Client: An arginine on one of the target's loops stands out at this site, with the binder's first helix lying against it. The target is the ribonuclease VapC from Actinomycetes, and the binder is a 73-residue minibinder.

Target sequence: MTDSTYLPDVNVLFAAHVTGHPHHDVALSWLRLTSRYATCGTTEHGMIRLLSNPAANPDVTTAQAMTALTALRSRRQHTFWRDDTSLAEPLVDTTRMVGHKQVTDFHLLNLAAHYNGVLVTLDGKLERALSPADRKHILTLQP

Starting binder: MFLLFLLILQVLDGGENAQIDPKLYEEVKKEMSAESVKKFGEKFLKTNKDLSDEEKKAVRKFVKKLMKDIKKQ

How do they meet?

Consultant: All the structures here are computed, as is every judgement that binding rises, falls or holds; none is measured. That arginine, the target's Arg75, forms a salt bridge with the binder's Asp13. Along the same binder helix, Phe2, Leu3, Phe5, Leu6 and Leu9 provide a nonpolar face, while a later loop meets the target's His24, Asp25, Ser29 and Arg32. Each variant is compared with the template, meaning the best design so far.

Client: Characterise the effect of changing lysine 49 to proline, in that binder loop.

Consultant: Unfavourable: binding is predicted to suffer. Lys49 only grazes the target's Asp25, and proline makes no lasting contact. The loss may reflect a stiffened loop, or the removal of a positive charge near an acidic residue.

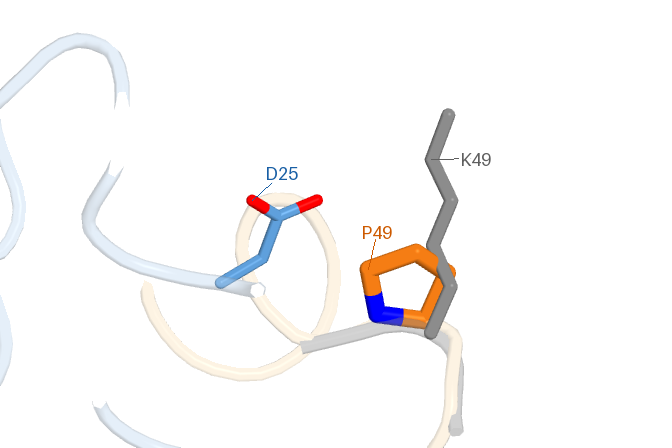
Lysine 49 to proline near the target's Asp25, with the old side chain gray, the new one orange and target residues blue. In every panel, a dashed line is a polar contact in that particular model; some don't hold up in repeat predictions, and the text doesn't count them.

Client: Following the replacement of phenylalanine 5 with glutamate, how does the binder compare with the template?

Consultant: It is predicted to bind far worse. Phe5, in the first helix, rests against the target's His17, Thr19 and His24, whereas the glutamate variant has no reliable pose. A charged group is probably a poor substitute for a ring in that sheltered spot.

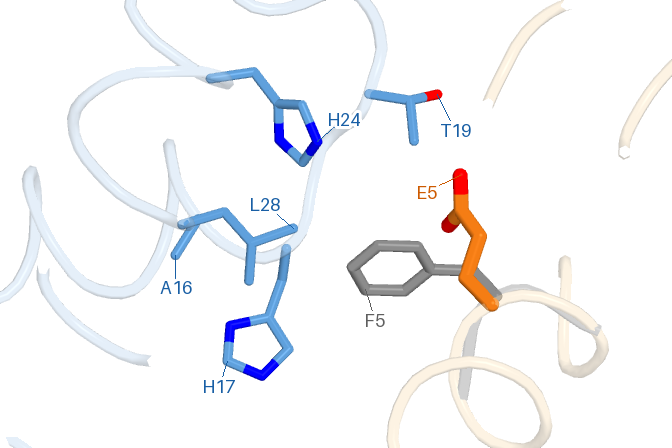
Phenylalanine 5 to glutamate, laid onto the template's pose, with the target's His17, Thr19 and His24.

Client: With phenylalanine 5 to tyrosine, is binding tightened or loosened?

Consultant: Greatly loosened, by the look of the prediction. Again the binder cannot be placed with confidence. Tyrosine adds only a hydroxyl, so I infer that the space beside the target's histidines lacks either room or a partner for it.

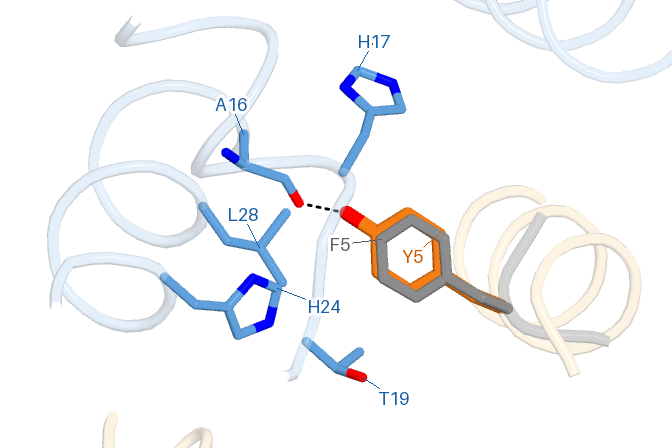
Phenylalanine 5 to tyrosine, with the target's His17, Thr19 and His24.

Client: Does the glutamate 31 to isoleucine variant outperform the template?

Consultant: No, they are predicted to perform alike. Glu31, in the binder's second helix, just brushes the target's Gln64, and isoleucine finds no stable contact. The position seems peripheral, and the template stays.

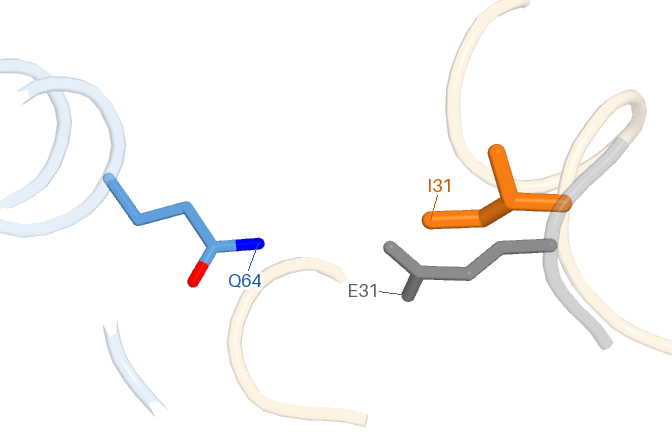
Glutamate 31 to isoleucine near the target's Gln64.

Client: Does lysine 49 to tyrosine leave binding intact?

Consultant: No, it severely impairs predicted binding. Tyrosine skims the target's Asp25 much as lysine does, but the binder's Phe40 loses its packing against the target's Thr19. Both replacements here remove a positive charge, which may matter, though the contacts hardly explain so large a drop.

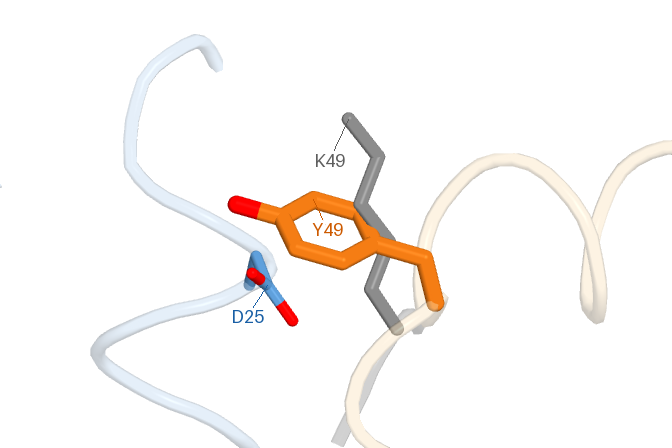
Lysine 49 to tyrosine near the target's Asp25.

Client: Characterise the effect of aspartate 13 to methionine, in the first helix.

Consultant: Strongly unfavourable in the prediction. Methionine packs against the target's Leu31, Tyr37 and Arg75, with a backbone hydrogen bond to Arg75, but the salt bridge is gone. Elsewhere, the binder's Leu51 reaches the target's Arg32, while its Leu9 leaves the target's Leu28 and its Asn48 loses a hydrogen bond to the target's His24. The new packing apparently cannot repay those losses.

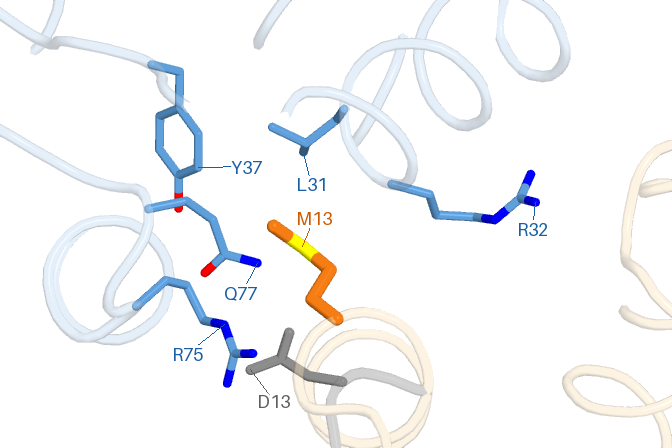
Aspartate 13 to methionine, with the target's Leu31, Tyr37 and Arg75.

Client: Following aspartate 50 to serine, in the binder's loop, how does the variant compare?

Consultant: It is predicted to bind better, and becomes the template. Asp50 has a hydrogen bond to the target's Ser29 and a salt bridge to Arg32, but sits close to the like charge of Asp25. Serine gives up both bonds and hydrogen-bonds to Asp25 instead. The binder's Lys49 also gains a backbone hydrogen bond to Asp25, and its Leu12 settles against Arg32. Turning repulsion into attraction seems worth more than the salt bridge.

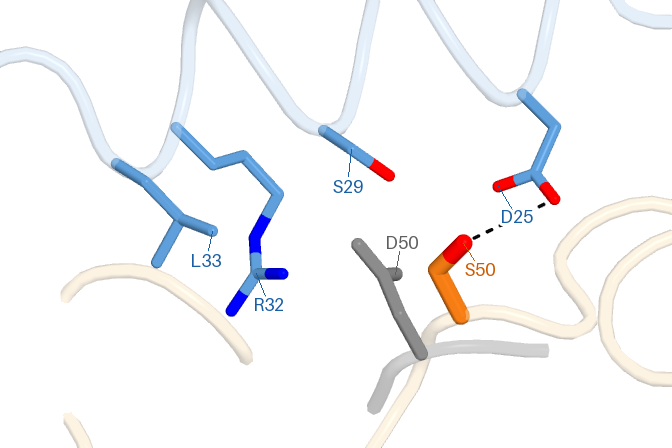
Aspartate 50 to serine, with the target's Asp25, Ser29 and Arg32.

Client: With glutamate 55 to histidine, is binding tightened or loosened?

Consultant: Loosened, going by the model. Glu55, in the binder's fourth helix, forms a salt bridge with the target's Arg32; histidine offers only a hydrogen bond. With Asp50 already replaced, this arginine may depend on Glu55 for a countercharge.

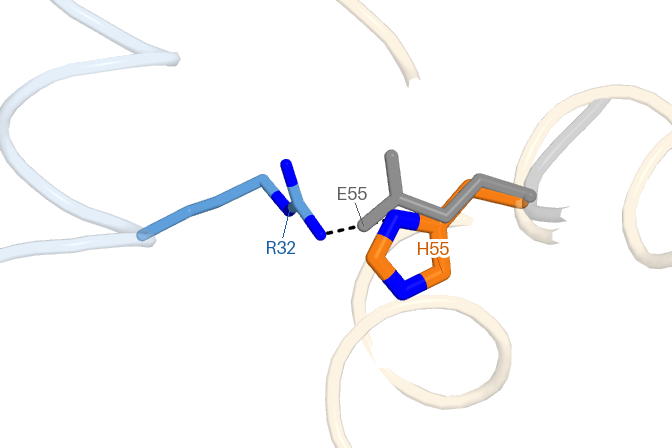
Glutamate 55 to histidine beside the target's Arg32.

Client: Does the leucine 9 to phenylalanine variant outperform the template?

Consultant: Yes, it is predicted to, and it takes over as the template, carrying Ser50. Leu9, in the first helix, reaches only the target's Leu28. Phenylalanine spans Leu28, Leu31, Arg32 and Arg75, and a broad ring plausibly suits both the leucines and the arginines' long side chains. The binder's Phe2 also picks up the target's Leu51, and its Phe5 picks up Leu28.

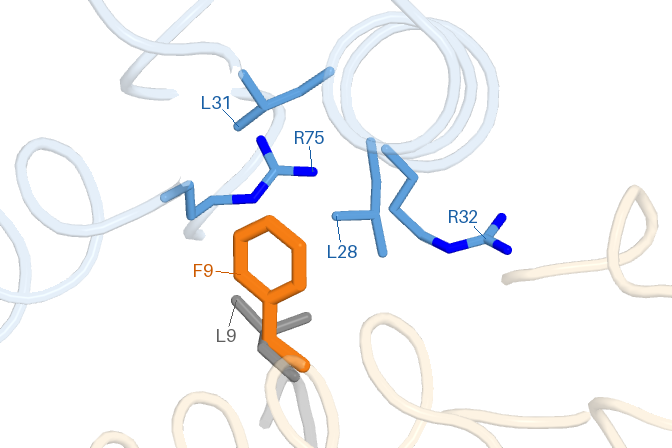
Leucine 9 to phenylalanine among the target's Leu28, Leu31, Arg32 and Arg75.

Client: Does phenylalanine 5 to glutamine leave binding intact?

Consultant: No, it impairs computed binding. Glutamine stays against the target's His17 and hydrogen-bonds to Thr19 and to the backbone of both, but lets go of His24 and Leu28. The binder's Lys43 gains contact with Thr19, while its Phe9 trades the target's Leu31, Arg32 and Arg75 for His17. The hydrogen bonds seem not to make up for the ring's packing.

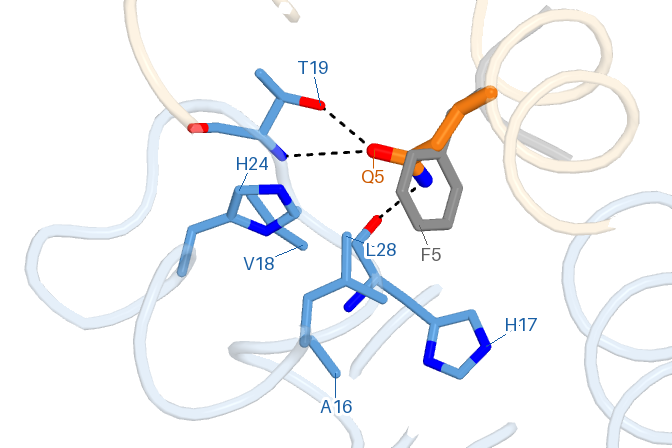
Phenylalanine 5 to glutamine, with the target's His17, Thr19, His24 and Leu28.

Client: Characterise the effect of phenylalanine 2 to tyrosine, at the start of the first helix.

Consultant: Unfavourable: predicted binding suffers heavily. Tyrosine keeps phenylalanine's contacts with the target's His17, Val60, Gln64 and Ala68, but loses the target's Leu51. That alone is a thin explanation; more likely, the hydroxyl fits badly in a snug, largely nonpolar pocket.

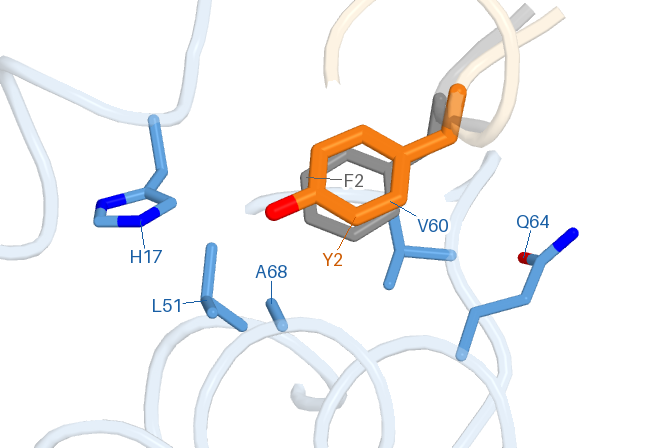
Phenylalanine 2 to tyrosine among the target's His17, Leu51, Val60, Gln64 and Ala68.

Client: Following phenylalanine 9 to tyrosine, how does the binder compare with the template?

Consultant: It is expected to bind far worse. Tyrosine still lies against the target's Leu28, Arg32 and Arg75, and even hydrogen-bonds to Arg75, but no longer meets Leu31. Accommodating the hydroxyl may draw the ring off that nonpolar surface, though the contacts change little for such a fall.

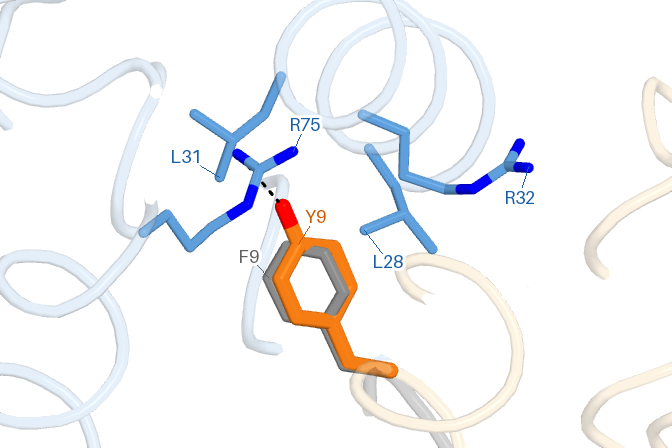
Phenylalanine 9 to tyrosine, with the target's Leu28, Leu31, Arg32 and Arg75.

Client: With phenylalanine 9 to aspartate, is binding tightened or loosened?

Consultant: Sharply loosened, as modelled. Aspartate forms a salt bridge with the target's Arg75 but surrenders all the ring's packing. Although arginines border this patch, covering its leucines appears to matter more than matching their charge.

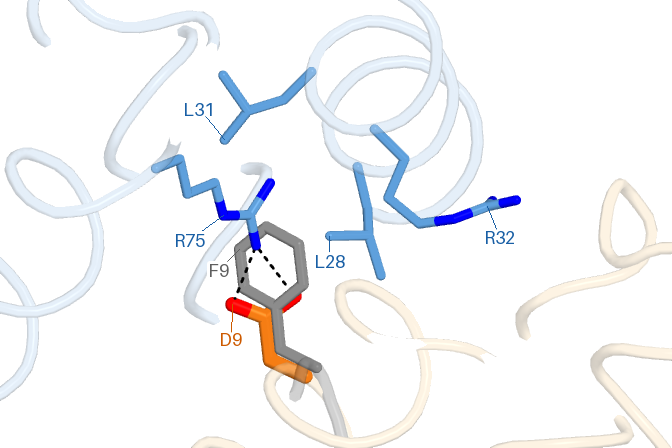
Phenylalanine 9 to aspartate, with the target's Leu28, Leu31, Arg32 and Arg75.

Client: Does the phenylalanine 9 to histidine variant outperform the template?

Consultant: No, it is predicted to underperform by a wide margin. Histidine retains the target's Leu28 and Leu31 but misses Arg32 and Arg75. Its ring is probably too small and too polar for the patch.

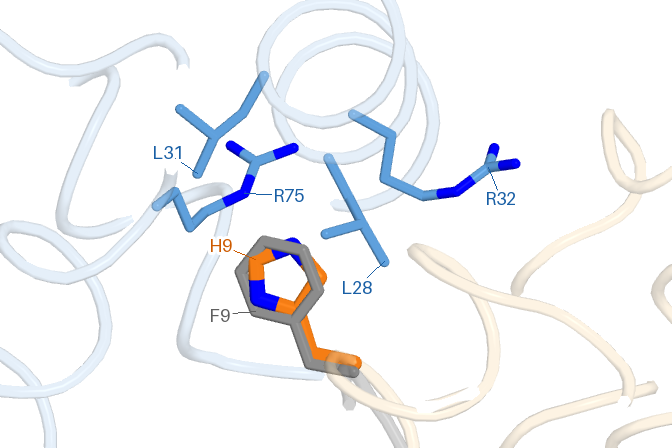
Phenylalanine 9 to histidine, with the target's Leu28, Leu31, Arg32 and Arg75.

Client: Does phenylalanine 5 to histidine leave binding intact?

Consultant: No, modelled binding is badly impaired. Histidine touches the target's His17 and hydrogen-bonds to the backbone of Ala16, but abandons Thr19, His24 and Leu28. Taken with glutamate, tyrosine and glutamine, this suggests that the position needs nonpolar bulk.

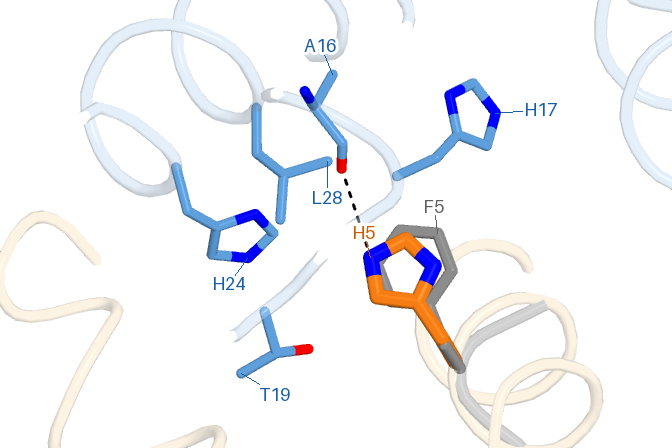
Phenylalanine 5 to histidine, with the target's Ala16, His17, Thr19, His24 and Leu28.

Client: Characterise the effect of phenylalanine 2 to leucine.

Consultant: Favourable: predicted binding improves, and this variant becomes the template, keeping Ser50 and Phe9. Leucine holds the target's His17, Val60, Gln64 and Ala68, and the binder's Leu3 gains the target's Thr67. Like tyrosine, it loses the target's Leu51, so that contact looks dispensable. A smaller nonpolar side chain may let the helix seat more comfortably.

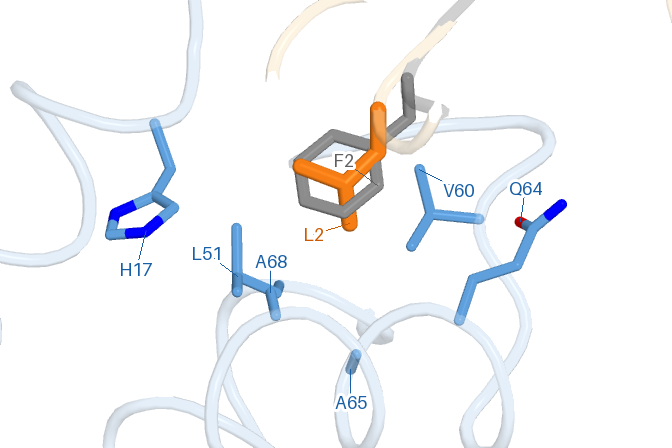
Phenylalanine 2 to leucine among the target's His17, Leu51, Val60, Gln64 and Ala68.

Client: Following phenylalanine 9 to leucine, how does the binder compare with this template?

Consultant: It binds worse in the prediction. Leucine contacts only the target's Arg32, leaving Leu28, Leu31 and Arg75, although the binder's Ser50 gains a hydrogen bond to the target's Ser29. The loss is milder than with the polar replacements here, which suggests that leucine has suitable chemistry but insufficient reach.

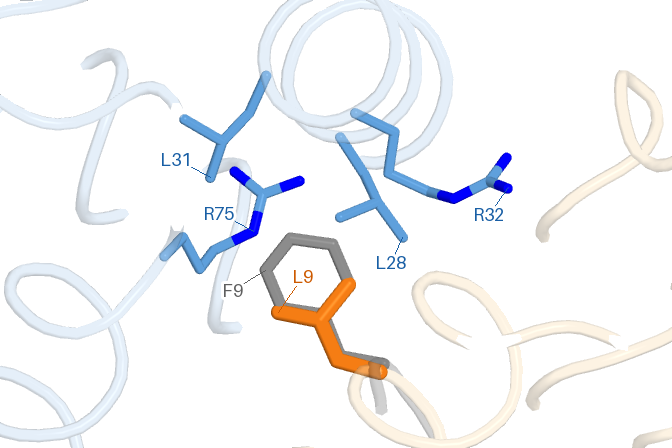
Phenylalanine 9 to leucine, with the target's Leu28, Leu31, Arg32 and Arg75.

Client: With phenylalanine 9 to lysine, is binding tightened or loosened?

Consultant: Much loosened, the prediction says. Lysine lies along the target's Leu28 and Leu31, but loses the packing on both arginines and brings a positive charge close to Arg75. The target's Arg32 gains a backbone hydrogen bond from the binder's Leu12 and a salt bridge with its Asp13, yet these apparently cannot offset the repulsion and the missing ring.

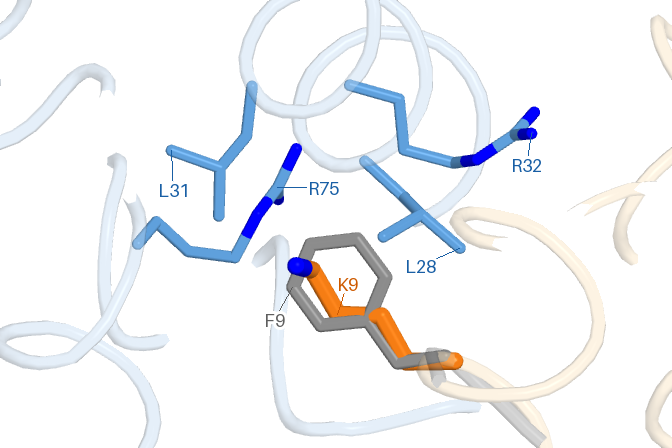
Phenylalanine 9 to lysine, with the target's Leu28, Leu31, Arg32 and Arg75.

Client: Which design comes out best overall?

Consultant: The one combining aspartate 50 to serine, leucine 9 to phenylalanine and phenylalanine 2 to leucine. It is predicted to bind far better than the starting binder, and its modelled interface is confident.

Final binder: MLLLFLLIFQVLDGGENAQIDPKLYEEVKKEMSAESVKKFGEKFLKTNKSLSDEEKKAVRKFVKKLMKDIKKQ

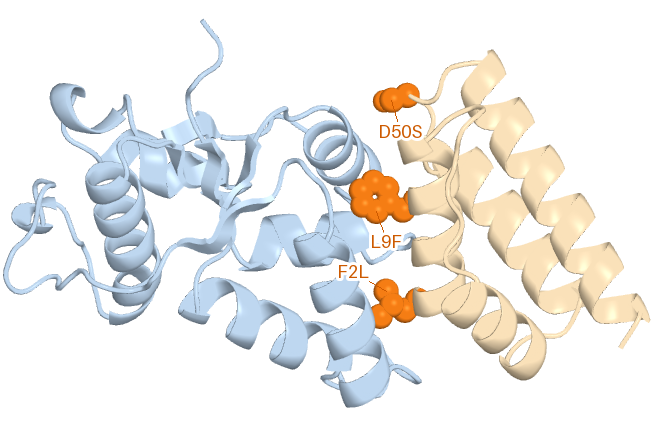
The whole final complex, with the target pale blue, the binder pale orange and the side chains that differ from the start as orange spheres.

Client: What does this target want from a binder?

Consultant: The predictions favour a nonpolar first helix with each side chain sized to its place. They prefer leucine at binder position 2, against the target's His17, Val60, Gln64 and Ala68; phenylalanine at 5, against His17, His24 and Leu28; and phenylalanine at 9, across Leu28, Leu31, Arg32 and Arg75. The binder's Leu3, Leu6, Phe40 and Phe44 add packing, though no variant tests them.

Around that core, they favour the binder's Asp13 opposite the target's Arg75, its Glu55 opposite Arg32, and a small neutral hydrogen-bond donor at position 50 facing Asp25. Lysine is preferred at binder position 49, while position 31 tolerates isoleucine.

They argue against like charges near the target's Asp25 or Arg75, and against polar groups at binder positions 2, 5 and 9, even a tyrosine hydroxyl. At positions 5 and 9, no new hydrogen bond or salt bridge is predicted to compensate for lost nonpolar packing.